Side-chain swaps in a nanobody against a PilZ domain protein

The target is a PilZ domain-containing protein from Rhizobiaceae.

Target sequence: MSMVMHLAEAKPGKLTTSYKHYYIERPCRILVVGQHLKTKTKYQCLLRHISIGGAMVDFNAHILLPAHFFLQIDGFQEEIGCSQVHRHNSELGVRFNMQLAPEFLSRLIRMNFTSGLI

Starting nanobody, numbered sequentially along the chain: QVQLVESGGGLVQAGDSLRLSCAASGRTNSLLEMAWFRQAPGKEREFVAAINRVFESIYYADSVRGRFTISKDNAKNTVNLRMNSLKSEDTAIYYCAASPRFLRDDSFRPGEFNYWGQGTQVTVSS

The predicted pose of the binder on its target:
């Protein structure tokens, strides 16, 4: 397995799949809603990897985040609901509360390939 | 500051099923890649299965694909290995392993994993 691959369990009664993830570099923001829903605090971050179900971003290691927040990727208006699942140094791993629309993911990848892959 | 503890090993007959569990404690939110390895007597430690906690990517060694299933329980910080259709060649010590780093290659070598459990014995008799 020399690359990230889409793997499926091919036996009756149980199917397990690998989600393909993509390497990208794109500015994003983390949006944290205050306790009384009065304000949103916005933090800059950098998207590094994304799949239909989750993402890895670079984020300031010294800022504490709640378990849940929103991610907004530059160039897109969608506020993506997220759950924090991993923090190591500046790496922040999140799962999306709902899978991304495949069309959204495809568009994001195409835009990043055109503008960010040189 | 991460501890991994395996459980669920034992003696079973060929064709039986067995479920292994790996419980993680300590700074578990730092863990990204979790895996099962096994080591049979006289052999090198070999990869069995892995799961990524963020992307839920799942990988299997060819020798276990279709028979073994890796899964995670985020609420309990556990990773499970359900082993169906066990064969005598599945006899080994099974180790849970974890890495805080994203593994870019599809090669899951023991040296890529920072944390290890002490292992649980699985013995499959014919």
């Amino acid at each position: 397995m020399s690359m990230v691959m889409h793997l499926a369990e091919a036996k009756p009664g149980k199917l397990t799949t690998s989600y393909k993830h993509y390497y990208i570099e794109r500015p994003c923001r983390i949006l944290v809603v205050g306790q009384h829903l009065k304000t949103k605090t916005k933090y800059q971050c950098l998207l590094r990897h994304i799949s239909i179900g989750g993402a890895m971003v670079d984020f300031n290691a010294h800022i504490l985040l709640p378990a849940h927040f929103f991610l907004q990727i530059d160039g897109f208006q969608e506020e993506i609901g997220c759950s924090q699942v991993h923090r190591h140094n500046s790496e922040l791993g999140v799962r999306f509360n709902m899978q991304l629309a495949p069309e959204f993911l495809s568009r994001l990848i195409r835009m990043n390939f055109t503008s960010g892959l040189i | 500051q991460v501890q991994l503890v395996e459980s669920g090993g034992g003696l079973v007959q060929a064709g039986d099923s067995l479920r292994l569990s790996c419980a993680a404690s300590g700074r578990t939110n730092s863990l990204l890649e979790m895996a099962w390895f096994r080591q049979a007597p006289g052999k090198e430690r070999e990869f069995v299965a892995a799961i990524n906690r963020v992307f839920e990517s799942i990988y299997y060694a060819d020798s276990v694909r279709g028979r073994f299933t890796i899964s995670k329980d985020n609420a309990k910080n556990t990773v499970n290995l359900r082993m169906n259709s066990l064969k005598s060649e599945d006899t080994a010590i099974y180790y849970c392993a974890a890495s805080p780093r994203f593994l870019r290659d599809d090669s899951f070598r023991p040296g890529e994993f920072n944390y290890w459990g002490q292992g649980t014995q699985v013995t499959v008799s014919s």

All structures and outcomes here were computed, and none was measured.

The first design carried p.Ile58Thr in CDR2 and was expected to bind about as well as the starting nanobody. Isoleucine had only grazed target Thr16, Thr17 and Ser18, and threonine grazed just Thr16, so there was probably little to lose. The starting sequence stayed.

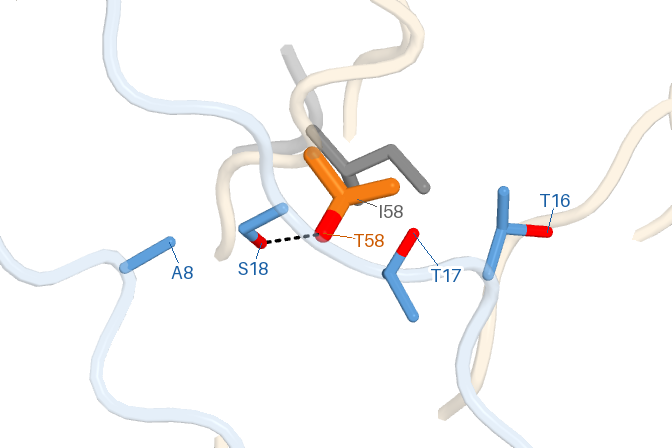
The p.Ile58Thr swap near target Thr16, Thr17 and Ser18, with the old side chain gray, the new one orange and target residues blue. Dashes in these pictures mark polar contacts in a single prediction; some don't hold up in repeat predictions, and the text doesn't count them.

With p.Phe102Leu in CDR3, the nanobody was expected to be a stronger binder. Phenylalanine had rested against target His21 and His49, while leucine kept only His49. The smaller side chain may have fitted more easily, though the contacts alone did not explain the gain. This became the best design so far.

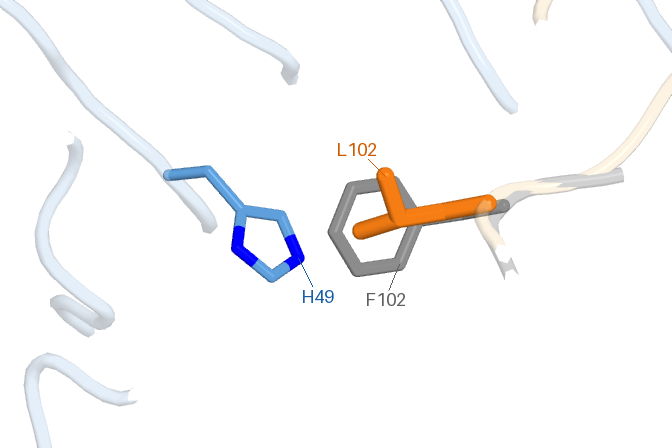
The p.Phe102Leu swap beside target His49, with the old binder laid onto the new pose.

Adding p.Phe55Ile in CDR2 with p.Leu102Glu and p.Asp105Arg in CDR3 gave an expected stronger binder. Ile55 kept most of phenylalanine's contacts, against target His21, His49, Ile50, Ala55 and Met56, and its backbone hydrogen-bonded to target Ser51. Glu102 still touched target His49 but also hydrogen-bonded to it, reached Met56 and made a backbone hydrogen bond with Glu91. Arg105 lay against target Lys11, replacing a backbone hydrogen bond, and binder Ser57 gained contact with target His21. The added hydrogen bonds plausibly helped, but no single swap could be credited. All three were kept.

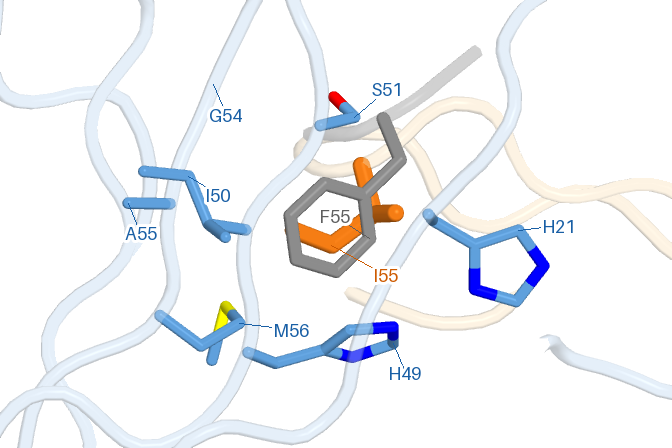
The p.Phe55Ile swap among target His21, His49, Ile50, Ser51, Ala55 and Met56.

Next came p.Leu31Phe in CDR1 and p.Asp106Arg in CDR3, together expected to make a stronger binder. Leu31 had brushed target His86, and Phe31 made no lasting contact. Asp106 had skimmed target Lys14, whereas the longer arginine hydrogen-bonded to target Tyr23. Binder Asn29 also settled against target His86 and Arg87, bonding to the Arg87 backbone through its side chain instead of its own backbone. Either region could have supplied the gain, and both swaps joined the best design so far.

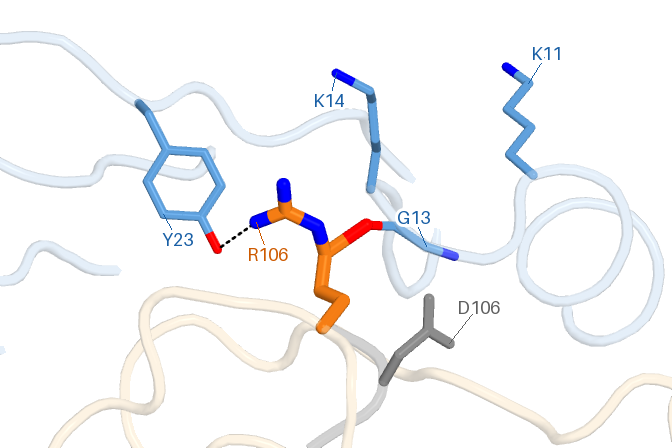
The p.Asp106Arg swap with target Lys11, Gly13, Lys14 and Tyr23.

The CDR2 swap p.Ser57Gly left expected binding about the same. Glycine gave up most of serine's contact with target His21, but binder Tyr59 came to lie against His21 and hydrogen-bonded to target Tyr23, perhaps compensating. Ser57 was retained.

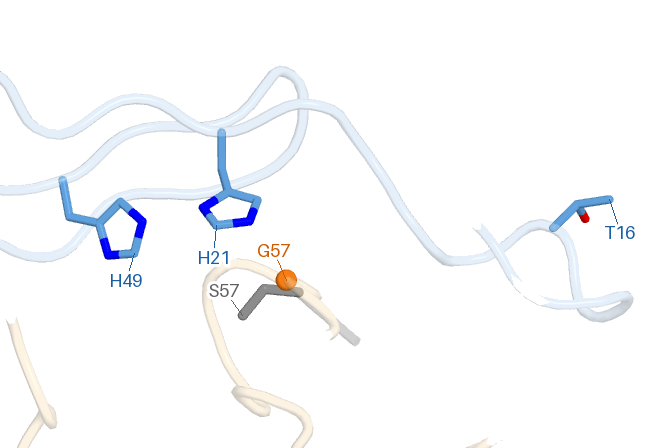
The p.Ser57Gly swap near target Thr16, His21 and His49.

For p.Arg106Met, the prediction was a binder of similar strength. Methionine lost the hydrogen bond to target Tyr23 and only brushed Leu15, suggesting that this bond contributed little. Arg106 stayed.

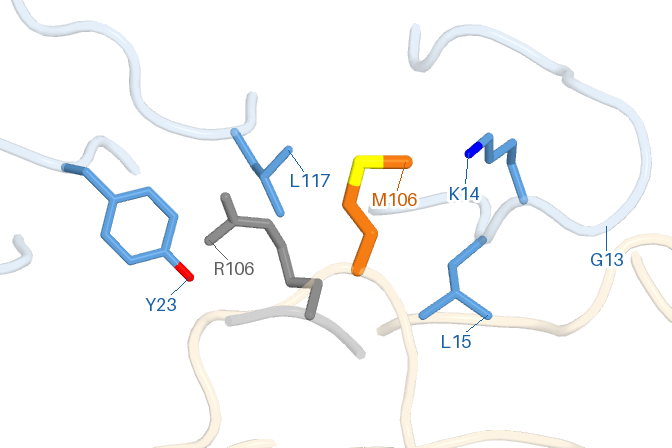
The p.Arg106Met swap near target Lys14, Leu15 and Tyr23.

A design with p.Asn29Ser, p.Glu56Gly and p.Arg104Tyr, one swap in each CDR, was expected to be a far weaker binder and was dropped. It could not be placed reliably on the target, so its contacts were unknown. The swaps removed the Asn29 side chain that bonded to target Arg87 and the Glu56 salt bridge with target Arg95. Relieving the like-charge pairing of Arg104 with target Arg48 might have helped, but any such benefit did not rescue the combination.

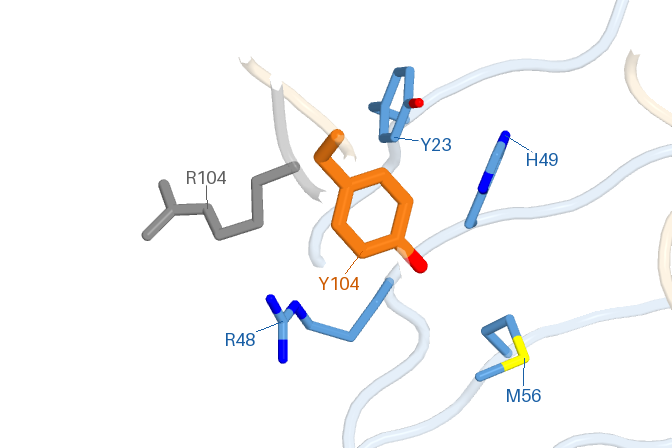
The p.Arg104Tyr swap near target Tyr23, Arg48, His49 and Met56, with the variant laid onto the earlier design's pose.

Combining p.Ile55Phe, p.Ile58Thr and p.Arg106Asp produced an expected much weaker binder, with no dependable binding arrangement. Ile55's fit around target His49 and Met56 and Arg106's bond to target Tyr23 were both at stake, while Ile58 had been peripheral. Each incoming residue had been tolerated in an earlier design, so the loss probably depended on the combination or the altered neighbours. None was kept.

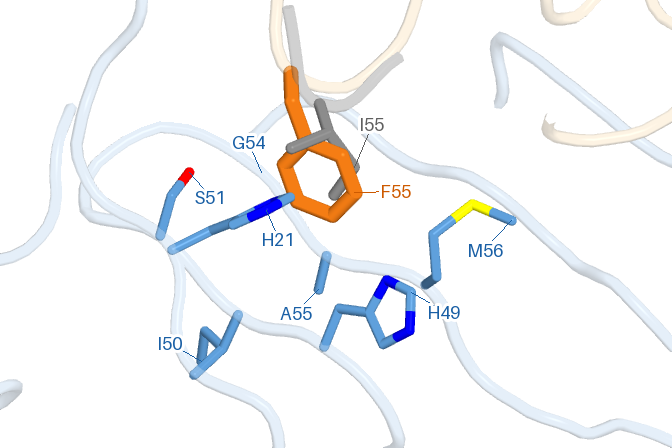
The p.Ile55Phe swap with target His21, His49, Ile50 and Met56.

The swaps p.Arg53Ser in CDR2, p.Ile55Phe and p.Glu102Phe were expected to yield a far weaker binder. Its position on the target was uncertain. Arg53 had hydrogen-bonded to target His86 and the Val85 backbone, a reach that serine likely lacked, and phenylalanine could not reproduce Glu102's side-chain bond to target His49. The starting nanobody had accommodated both phenylalanines, so bulk alone was an unlikely explanation. The best design so far was unchanged.

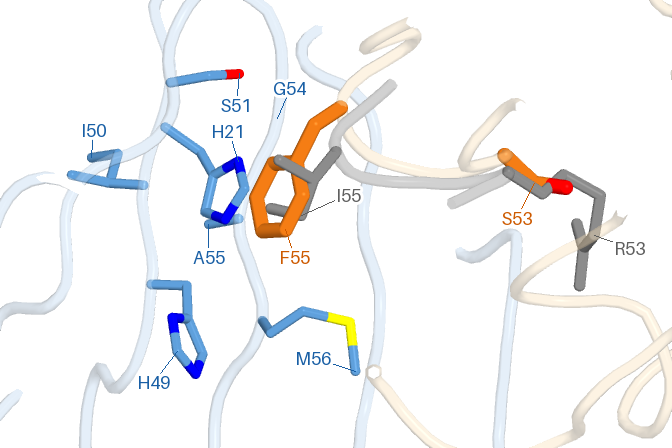
The p.Ile55Phe and p.Arg53Ser swaps, shown with target His21, His49, Ser51 and Met56.

On its own, p.Asn29Arg was expected to give a weaker binder. Asparagine had nestled against target His86 and Arg87 and bonded to the latter's backbone, while arginine only skimmed both. A long, positive side chain probably suited this spot beside a target arginine poorly. A new contact between binder Tyr59 and target Thr17 did not make up for it, and Asn29 stayed.

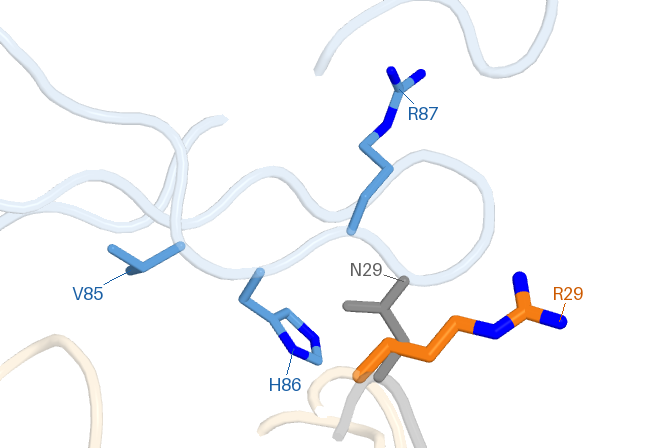
The p.Asn29Arg swap beside target Val85, His86 and Arg87.

With p.Leu32Ser in CDR1 and p.Arg101Lys and p.Glu102Gln in CDR3, a much weaker binder was expected. Ser32 still touched target His86 but lost leucine's contact with Met56. Lys101 only grazed target His88 and Glu91, where arginine had lain against His88. The nanobody shifted, and Asn29 lost its hold on target His86 and Arg87. Gln102 preserved glutamate's contacts, which pointed toward the other swaps, although the lost charge could also have mattered. All three were discarded.

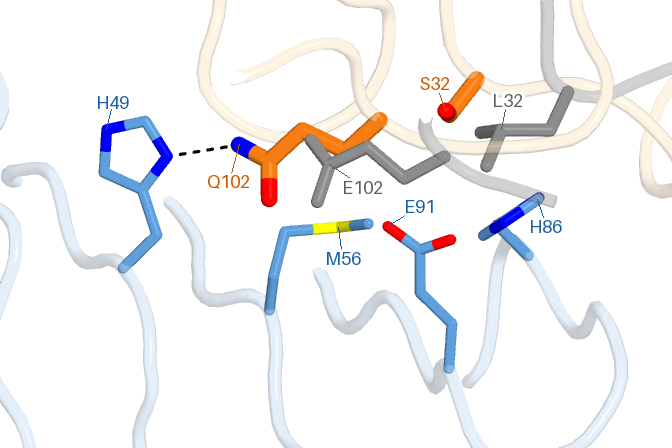
The p.Glu102Gln and p.Leu32Ser swaps with target His49, Met56, His86 and Glu91.

Pairing p.Asn29Arg with p.Gly111Glu in CDR3 was expected to make a weaker binder. Arg29 leaned on target Arg87 but lacked asparagine's hydrogen bond and its His86 contact. Neither residue at position 111 engaged the target steadily, so position 29 was the likelier cause. Neither swap was carried forward.

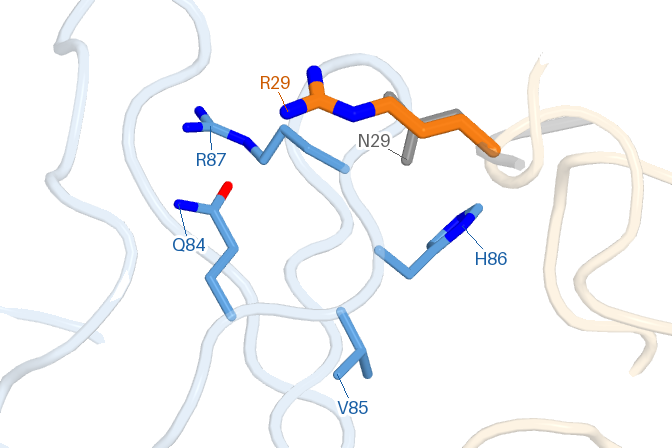
The p.Asn29Arg swap near target Gln84, Val85, His86 and Arg87.

A weaker binder was also expected from p.Asn29Arg with p.Met34Leu in CDR1. Here Arg29 made a backbone hydrogen bond with target His86 but lost the Arg87 contacts, while position 34 made no lasting contact before or after. The result resembled that of Arg29 alone, and the pair was set aside.

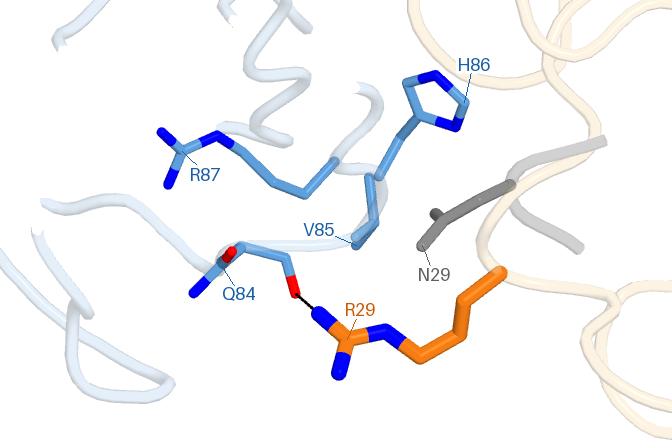
Target Gln84, Val85, His86 and Arg87 around the p.Asn29Arg swap.

The single swap p.Glu102Leu was expected to give a far weaker binder, and no trustworthy complex emerged. Leucine could not supply glutamate's side-chain hydrogen bond to target His49, and the contacts with Met56 and Glu91 were also at risk. Since leucine had earlier improved on phenylalanine, the interface had apparently come to depend on Glu102 as other residues changed. Glutamate stayed.

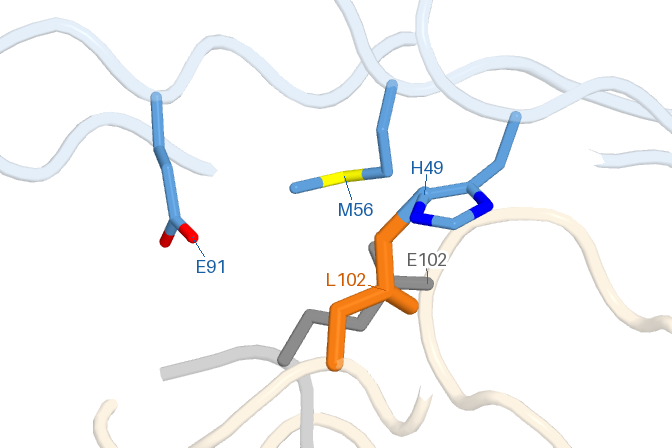
The p.Glu102Leu swap with target His49, Met56 and Glu91.

Together, p.Ser57Gly and p.Gly111Glu were expected to give an equally strong binder, or nearly so. The nanobody shifted and position 57 loosened from target His21, while binder Tyr59 again met target His21 and bonded to Tyr23, possibly offsetting the loss. Glu111 found no steady partner. Neither swap was adopted.

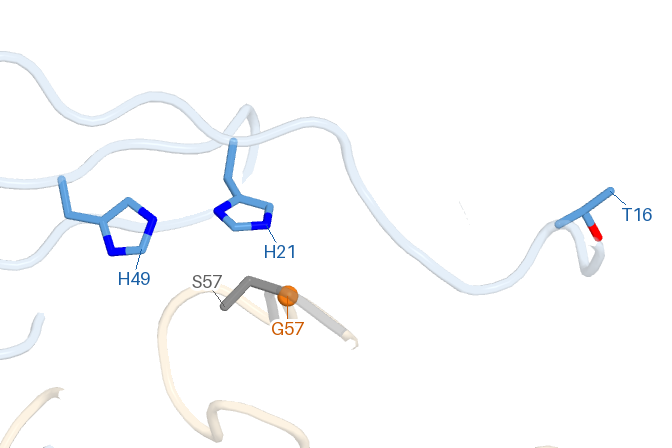
The p.Ser57Gly swap with target Thr16, His21 and His49.

The best design overall was the fourth, carrying p.Leu31Phe, p.Phe55Ile, p.Phe102Glu, p.Asp105Arg and p.Asp106Arg relative to the start. It was expected to be a far stronger binder than the starting nanobody, with moderate confidence in its modelled interface.

Final sequence: QVQLVESGGGLVQAGDSLRLSCAASGRTNSFLEMAWFRQAPGKEREFVAAINRVIESIYYADSVRGRFTISKDNAKNTVNLRMNSLKSEDTAIYYCAASPRELRRRSFRPGEFNYWGQGTQVTVSS

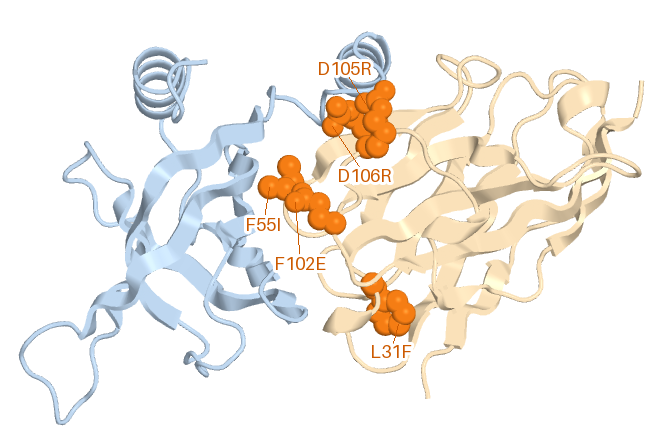
The whole final complex, with the target pale blue, the binder pale orange and side chains that differ from the start as orange spheres.

The predictions favored a binder that covered the target's strands around His49, Met56 and His86 with hydrophobic side chains and added well-placed polar ones. Single swaps gave the clearest support to binder Glu102, hydrogen-bonding to target His49, and to the short amide of Asn29 against target His86 and Arg87. Binder Leu32, Val54 and Ile55 supplied hydrophobic contact around target Met56. Binder Arg53 bonded to target Val85 and His86, acidic Glu56 paired with target Arg95, and Pro100 and Arg101 rested against target His88, though none of these was tested alone.

Binder positions 57, 58, 106 and 111 looked more forgiving. In the final setting, the predictions argued against arginine at 29 and leucine at 102. Less specifically, they disfavored combinations that restored Phe55 or shortened Leu32, Arg53 or Glu56.